Mutational analysis of an antibody Fv modelled against a DUF7660 domain

The surface covered by the starting antibody comprised several helical stretches, a loop and the C-terminal end of the target, a DUF7660 domain-containing protein from Gammaproteobacteria. All structures and effects described here were obtained by computation, and none by experiment.

Target sequence: MERDVIRREVKSKDDFICFLTALMSDLQAHPDSWKNTDLTSFLRAMSSWVEDMGSFYLDESGNQKDITWQVFADMLSIARVYE

Starting Fv: VH: EVQLVQSGAEVKKPGASVKVSCKASGYTFTSYYIYWVRQAPGQGLEWIGEIDPGNGKTNFNEKFKSRATLTVDTSTSTAYLELSSLRSEDTAVYYCARGGNYGYWGQGTLVTVSS VL: DIQMTQSPSSLSASVGDRVTITCKASQNIYSNLAWFQQKPGKAPKGLIYSASFLLSGVPSRFSGSGSGTDFTLTISSLQPEDFATYYCQQLYSDEKTFGQGTKVEIK

Backbone model:
């Protein structure tokens, strides 16, 4: 059974709201699976992830792609553990 | 361009200590952990430990916990691994790597322990 | 600590072959697994983190899958430059253990 919220499909506003609810529940139920449990470390992790993976947000010409609900959800999911 | 540049090769006798440096550049040093990994000749990768340069927090492989010390100098963006009470089985290439996605590794430092 | 077991320990394959390497954790690590490639005399190179996310510059023939305890690295069509040793590493616990490695050799 898969619990990992990183693999959740998030295509709409409603999907994203459900994703956030699941993410909060995951922190409460499984805090030991999170490396970044305070706001400062979580935001640091998100920033670091975006710095490292900025090329995922560029097209073949180097222009910035739009940020989708899925991309935002992925950033949040990775921020739990990115060191 | 992120770079991790390690200190040069060392030859030590059993019982001695070694200190390997890892100078980081091209990114905000305090934003990412530094990981230390070693590889004995012909063997696999062995994780030694890690340090958060932002607050000094460390985690260690239990095997090394009593002999390994991890430190940083944020003014020079340099991380250090010190391994004491060396034995011949500590002969290995020692790597530093930046945390996050593990995309950035130092060139490795060969430490040879022989009598 | 968490034991990571790779299978096989070595394999021989031809250019163009589909290669599958597995990694099994002794307990649930969710998706907290990275894959590395290492050629003789070189530092390891990151391929995949968080089980399935390809690092920048890694060819699309590499893919990762799995969660929980069972993970797979797949090379869809082996190329000459892919002959190397591959390692998994769990990143779930504070003590971040590597698998023992899988050597991929030319047949």
């Amino acid at each position: 059974m898969e619990r990992d919220v990183i693999r959740r499909e998030v295509k709409s506003k409603d999907d994203f709201i459900c994703f956030l609810t699941a993410l909060m529940s995951d922190l409460q139920a499984h805090p030991d699976s999170w490396k970044n449990t305070d706001l400062t470390s979580f935001l640091r992790a998100m920033s670091s992830w975006v710095e490292d993976m900025g090329s995922f947000y560029l097209d073949e010409s180097g222009n910035q792609k739009d940020i989708t609900w899925q991309v935002f959800a992925d950033m949040l999911s990775i921020a739990r553990v990115y060191e | 361009e992120v770079q991790l540049v390690q200190s040069g090769a060392e030859v030590k006798k059993p019982g001695a200590s070694v200190k390997v440096s890892c100078k980081a550049s091209g990114y905000t040093f305090t934003s990412y952990y530094i990981y230390w990994v070693r590889q004995a000749p012909g063997q696999g990768l062995e994780w030694i430990g890690e340090i958060d340069p932002g607050n000094g927090k460390t985690n260690f492989n239990e095997k090394f916990k009593s002999r390994a010390t991890l430190t940083v100098d944020t003014s020079t963006s340099t991380a250090y691994l010190e391994l004491s009470s060396l034995r011949s089985e500590d002969t290995a290439v020692y790597y530093c790597a930046r945390g996050g996605n593990y995309g950035y590794w130092g060139q490795g430092t060969l430490v040879t322990v022989s009598s | 600590d968490i034991q990571m077991t790779q299978s096989p320990s070595s394999l021989s394959a031809s250019v163009g072959d589909r290669v599958t390497i597995t990694c099994k954790a002794s307990q649930n690590i969710y998706s907290n697994l990275a894959w590395f490639q290492q050629k003789p005399g070189k530092a390891p190179k990151g391929l995949i983190y968080s089980a399935s996310f390809l690092l920048s510059g890694v060819p699309s023939r590499f893919s990762g899958s799995g969660s929980g305890t069972d993970f797979t690295l797949t090379i869809s069509s082996l190329q000459p430059e892919d002959f190397a040793t591959y390692y998994c590493q769990q990143l779930y616990s504070d003590e971040k253990t590597f698998g023992q490695g899988t050597k991929v050799e030319i047949k």

Heavy- and light-chain residues carry the prefixes H: and L:, and unprefixed residues belong to the target. Numbering is sequential along each chain and follows no antibody scheme. Initially, the heavy chain met Arg44, Ser48, Glu51, Asp52, Tyr82 and Glu83, while the light chain lay chiefly over Arg3, Asp4, Arg7, Ser33, Lys35 and Trp49. Each mutant was built on the running best and compared with it.

(1) The H:p.Tyr32Lys/L:p.Ser31Asp/L:p.Asn32Asp mutant was compared with the starting design, and its predicted binding was judged better. In CDR-H1, H:Tyr32 had hydrogen-bonded to Glu51 and rested against Asp52. The lysine formed salt bridges with both, kept the hydrogen bond to the Ser48 backbone and also lay against Glu83. In CDR-L1, L:Asp31 exchanged the serine's hydrogen bond to Asp4 for a salt bridge with Arg3, and L:Asp32 paired with Lys35, where the asparagine had only grazed Val81. Each new charge thus faced an opposite one, which probably outweighed losses such as the contact of L:Phe53 with Trp49. No mutation could be credited individually, and all three were carried forward.

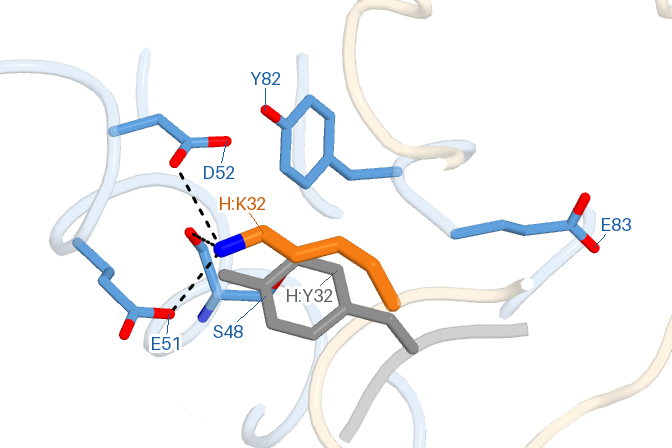
H:p.Tyr32Lys beside Ser48, Glu51, Asp52, Tyr82 and Glu83, with the old side chain in gray, the new one in orange and target residues in blue. The close-ups each come from a single predicted structure, whose polar contacts are dashed; some don't hold up in repeat predictions, and the text doesn't count them.

(2) Engineering H:p.Gly99Leu/L:p.Tyr30Asn/L:p.Tyr49Lys into the binder was predicted to make it a far looser partner. No reliable binding geometry emerged, so the new contacts could not be assessed. Previously, L:Tyr30 had covered Arg3, His30, Asp32 and Ser33, the framework residue L:Tyr49 had rested on Trp49, and H:Gly99 in CDR-H3 had lain at the edge of Glu83. Either the loss of aromatic surface or the added bulk in CDR-H3 could have been responsible. The mutant was discarded.

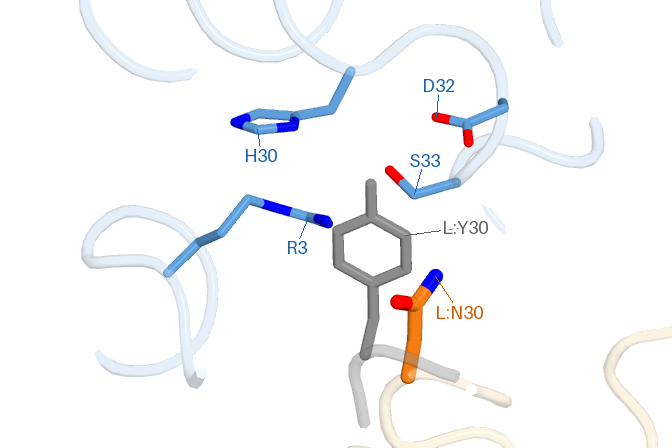
The site of L:p.Tyr30Asn, with Arg3, His30, Asp32 and Ser33.

(3) With H:p.Ser31Arg, the binder was expected to bind less tightly. The serine had hydrogen-bonded to Glu51 and, through its backbone, to Ser48. Arginine formed a salt bridge with Glu51 and a hydrogen bond to Ser47, but H:Thr28 lost its bonds to Glu51 and H:Thr30 its backbone bond to Arg44. The long side chain apparently disturbed CDR-H1 more than its complementary charge could repay, and serine was retained.

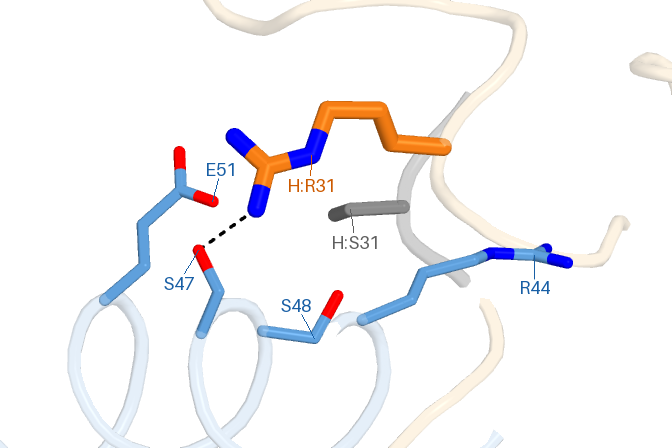
H:p.Ser31Arg near Arg44, Ser47, Ser48 and Glu51.

(4) With H:p.Tyr27His, the modelled complex seemed about as tightly bound as before. Both rings made only glancing contact with Glu51, consistent with a peripheral position in CDR-H1. The salt bridge between L:Asp31 and Arg3 disappeared without evident cost. The mutation was not adopted.

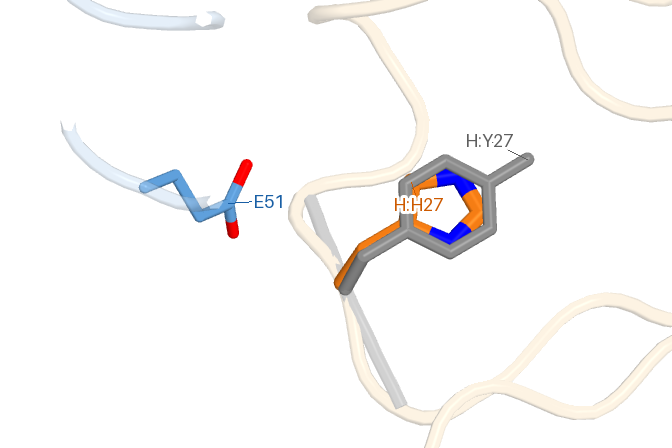
H:p.Tyr27His shown with Glu51.

(5) The H:p.Gly54Leu mutant was assessed against the running best, and its computed binding was judged better. Glycine at this CDR-H2 position had scarcely reached Arg44, whereas leucine packed against it. Arginine has an aliphatic stem and a flat guanidinium face, both of which can accept nonpolar contact, so leucine plausibly buried more of a residue already paired with H:Asp52. This mutant became the running best.

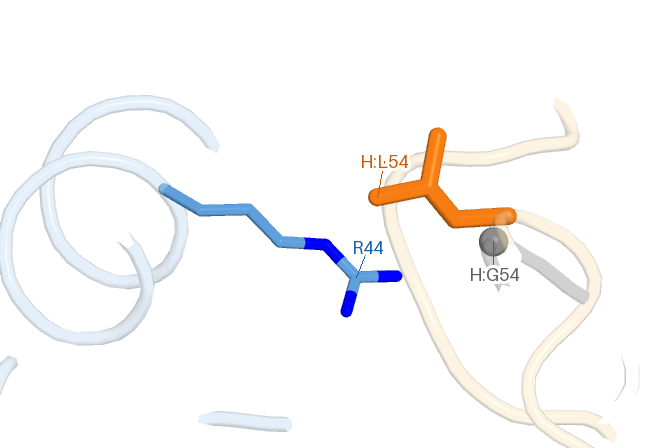
H:p.Gly54Leu shown with Arg44.

(6) Introducing H:p.Arg98Lys was predicted to leave the binder an essentially unchanged partner. Lysine preserved the salt bridge from CDR-H3 to Asp52, suggesting that either cation could serve. H:Lys32 moved its packing from Glu83 to Asp52, and L:Asp31 gained a salt bridge with Arg80, without net benefit. Arginine was kept.

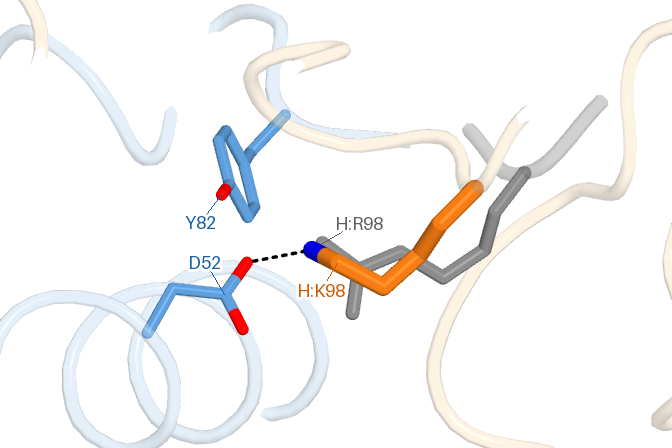
H:p.Arg98Lys near Asp52 and Tyr82.

(7) With H:p.Lys32Ile/H:p.Gly100Trp/L:p.Ser52Gln, the binder was expected to bind far less tightly. The complex could not be modelled with confidence. Isoleucine removed the charge that had engaged Glu51 and Asp52, tryptophan added a large ring where glycine had skirted Tyr82 and Glu83, and glutamine replaced a serine hydrogen-bonded to Arg7. Lost charge pairing and crowding were both plausible causes but could not be separated. None of these mutations was retained.

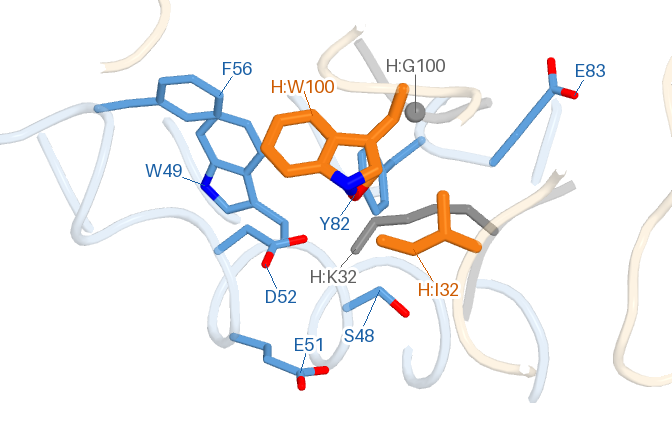
The sites of H:p.Lys32Ile and H:p.Gly100Trp, with Ser48, Trp49, Glu51, Asp52, Phe56, Tyr82 and Glu83.

(8) With L:p.Leu55Asn, the predicted complex seemed more tightly bound. The leucine in CDR-L2 had only brushed Phe56, and asparagine made no persistent contact with the target, so direct contacts did not explain the gain. Elsewhere, L:Tyr49 acquired a hydrogen bond to Trp49 and packing against Ile78, while L:Asp31 paired with Arg80. That pairing had brought no net benefit in mutant 6, so better seating of L:Tyr49 was the likelier, though unproven, explanation. The mutation was carried forward.

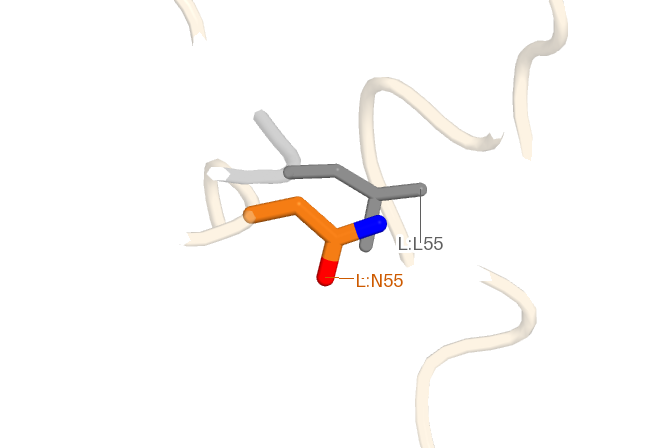
L:p.Leu55Asn, with no target residue near enough to be drawn.

(9) The H:p.Lys32Tyr/H:p.Leu54Glu/H:p.Asn101Thr mutant was set against the running best, and its predicted binding was judged far worse. The restored tyrosine packed broadly but offered Glu51 and Asp52 hydrogen bonds in place of salt bridges, and H:Ser31 lost its bond to Glu51. H:Glu54 still lay against Arg44 and added a salt bridge to it, while H:Thr101 kept the asparagine's packing and backbone bond with Tyr82. Removing a cation from the acidic patch may have been costly, as may placing another carboxylate near H:Asp52, but neither change was isolated. The running best stood.

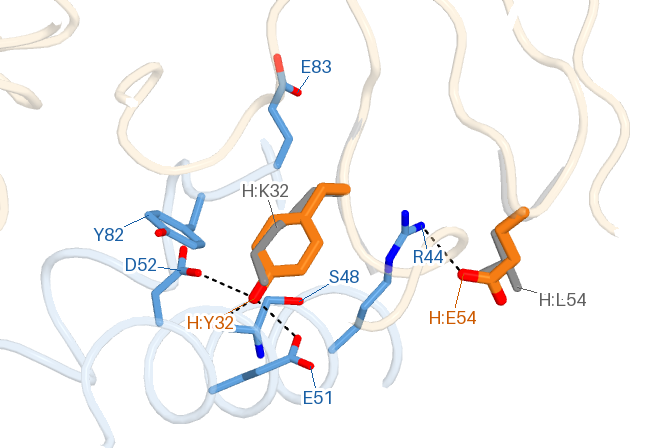
H:p.Lys32Tyr and H:p.Leu54Glu with Arg44, Ser48, Glu51, Asp52, Tyr82 and Glu83.

(10) Once given H:p.Gly99Tyr, the binder was predicted to be a much looser partner. The ring packed against Glu83, which glycine had hardly contacted, and the unfavourable approach of H:Glu50 to Glu83 disappeared. These apparently helpful changes did not account for the result. CDR-H3 may need glycine here for space or backbone conformation, an inference also compatible with the leucine in mutant 2. Glycine was retained.

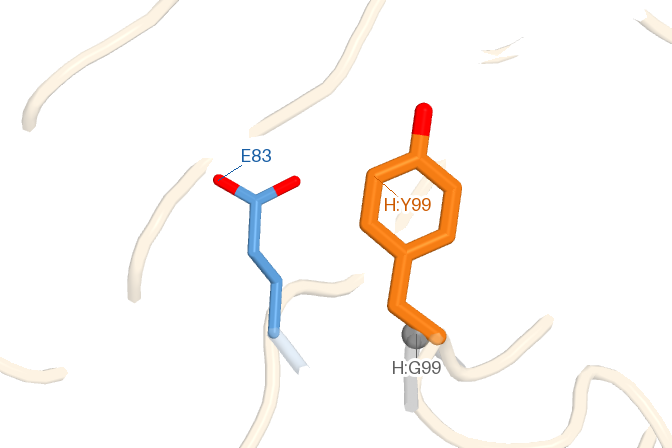
H:p.Gly99Tyr shown with Glu83.

(11) With L:p.Tyr49Gly, the binder was expected to bind much less tightly. The tyrosine had hydrogen-bonded to Trp49 and packed against Trp49, Ile78 and Tyr82, whereas glycine made no lasting contact. The binder shifted on the target, and H:Thr28 and H:Ser31 lost their bonds to Glu51 and Ser48, respectively. New interactions, including a salt bridge from H:Arg98 to Glu51, did not compensate. This framework ring therefore appeared to hold the whole Fv in position, and it was kept.

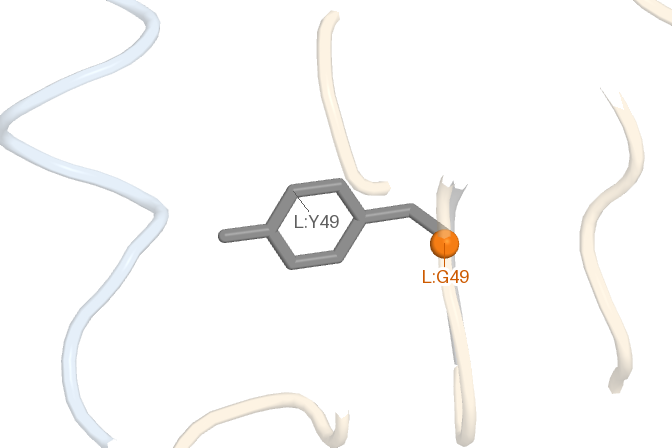
L:p.Tyr49Gly, with the previous binder superimposed on the mutant's pose and no target residue within drawing range.

(12) With H:p.Thr28Lys, the computed complex seemed just as tightly bound. The backbone hydrogen bond to Glu51 survived, but the bond from the threonine hydroxyl was lost, and lysine formed no salt bridge in its place. The side chain seemed to matter little provided that the backbone stayed in position. The mutation was not taken further.

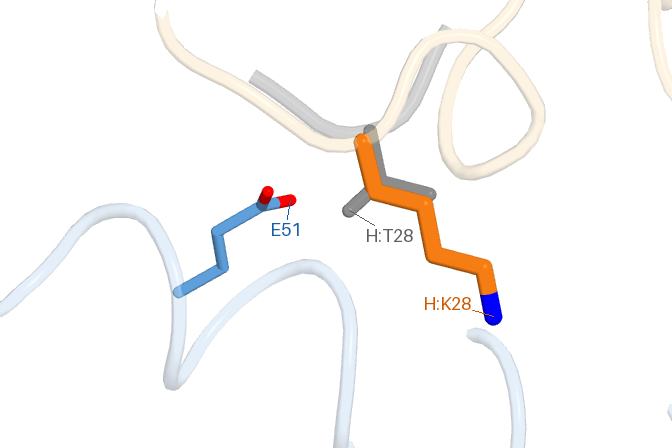
H:p.Thr28Lys shown with Glu51.

(13) The H:p.Ser31Glu mutant was weighed against the running best, and its modelled binding was judged far worse. Glutamate hydrogen-bonded to Ser47 and lay against Ser48, but it put a negative charge beside Glu51, to which serine had been hydrogen-bonded. As in mutant 3, H:Thr28 lost its hold on Glu51. Long side chains of either charge thus seemed to disturb the loop, with repulsion probably adding to the penalty here. Serine again stayed.

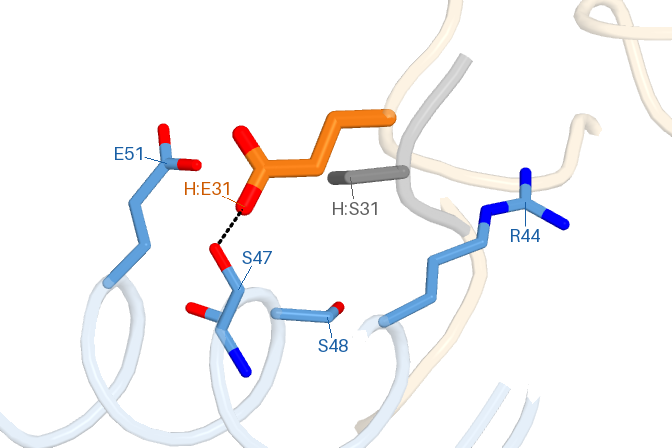
H:p.Ser31Glu near Arg44, Ser47, Ser48 and Glu51.

(14) Building in L:p.Tyr49Glu was predicted to give the target a looser partner. Glutamate maintained none of the tyrosine's contacts with Trp49, Ile78 and Tyr82, and H:Asn101 ceased to pack against Tyr82, although H:Tyr35 gained a hydrogen bond to Glu83. A carboxylate is poorly suited to a largely nonpolar patch, but the larger penalty with glycine suggested that losing the ring was the main problem. The mutant was rejected.

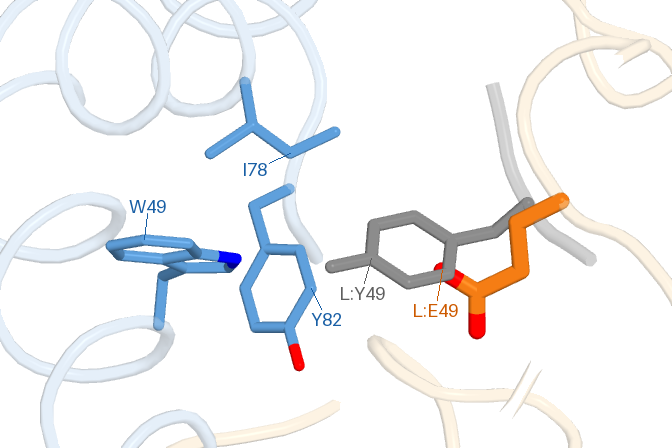
L:p.Tyr49Glu with Trp49, Ile78 and Tyr82.

(15) With H:p.Tyr33Ile, the binder was expected to bind about as tightly. Isoleucine preserved both the packing against Glu83 and the hydrogen bond between the two backbones, so an aromatic ring appeared unnecessary. Glu83 gained a hydrogen bond from H:Tyr102 and a salt bridge with L:Lys96 but lost its packing with H:Lys32. The running best was unchanged.

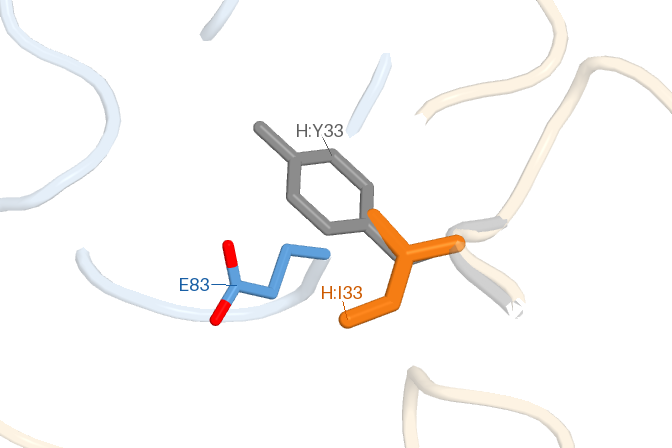
H:p.Tyr33Ile shown with Glu83.

(16) With L:p.Asp32Trp/L:p.Tyr49Val/L:p.Tyr92Arg, the modelled complex seemed more loosely bound. Tryptophan gave up the salt bridge with Lys35, instead spreading over Ser33, Trp34, Lys35 and Val81 and hydrogen-bonding to the Ser33 backbone. Valine reached Tyr82 but neither Trp49 nor Ile78. In CDR-L3, arginine lost the tyrosine's bonds to Asp32 and Lys35 and found no stable replacement. CDR-H1 also lost bonds to Ser48 and Glu51. The result agreed with the other substitutions of L:Tyr49 but could not be assigned to one mutation, and none was kept.

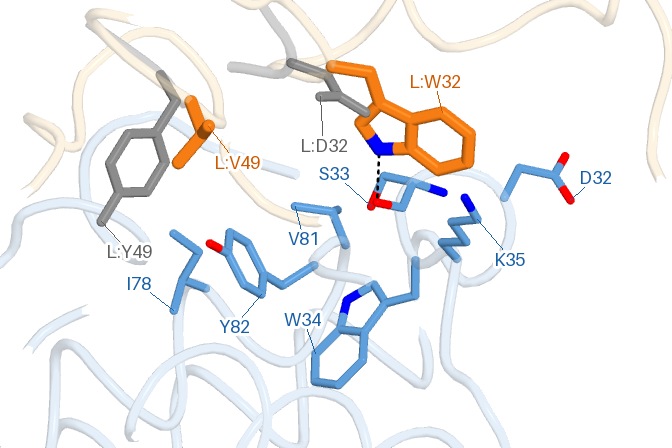
L:p.Asp32Trp and L:p.Tyr49Val with Asp32, Ser33, Trp34, Lys35, Ile78, Val81 and Tyr82.

(17) The H:p.Tyr33Phe mutant was compared with the running best, and its predicted binding was judged equivalent. Phenylalanine reproduced the packing and backbone hydrogen bond with Glu83. Together with mutant 15, this suggested that the position needed neither the hydroxyl nor the ring. Tyrosine was left in place.

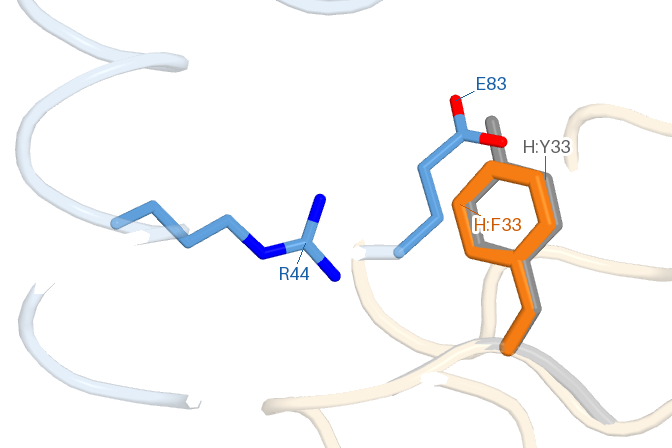
H:p.Tyr33Phe near Arg44 and Glu83.

The best design overall was mutant 8, which carried H:p.Tyr32Lys/H:p.Gly54Leu/L:p.Ser31Asp/L:p.Asn32Asp/L:p.Leu55Asn. Its interface was modelled with confidence, and it was predicted to bind far better than the starting Fv.

Final Fv: VH: EVQLVQSGAEVKKPGASVKVSCKASGYTFTSKYIYWVRQAPGQGLEWIGEIDPLNGKTNFNEKFKSRATLTVDTSTSTAYLELSSLRSEDTAVYYCARGGNYGYWGQGTLVTVSS VL: DIQMTQSPSSLSASVGDRVTITCKASQNIYDDLAWFQQKPGKAPKGLIYSASFLNSGVPSRFSGSGSGTDFTLTISSLQPEDFATYYCQQLYSDEKTFGQGTKVEIK

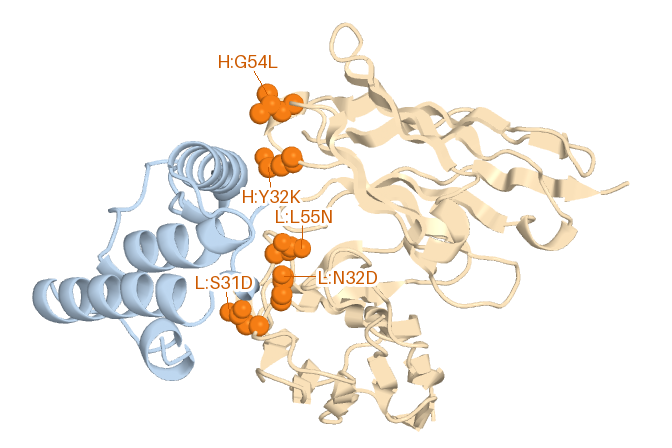
The whole final complex, with the target in pale blue, the binder in pale orange and side chains that differ from the start as orange spheres.

Taken together, the predictions favoured a binder that matched the target's charges and covered its nonpolar patch. The preferred design presented cations to Glu51 and Asp52, through H:Lys32 and either arginine or lysine at H:98. It presented aspartates to Arg3 and Arg80 from L:31 and to Lys35 from L:32, although these and H:Lys32 were only introduced together. Tyrosine was favoured at L:49, against Trp49, Ile78 and Tyr82, and its fit may have been helped by asparagine at L:55. Arg44 was well served by leucine at H:54 alongside its salt bridge with H:Asp52. Position H:33 held Glu83 by a backbone bond and packing, and accepted tyrosine, phenylalanine or isoleucine, while H:27 and H:28 tolerated the substitutions tried. The predictions argued against replacing L:Tyr49, adding bulk at H:Gly99 or exchanging H:Ser31 for a long charged residue, especially an acidic one, even where the new side chain gained contacts of its own.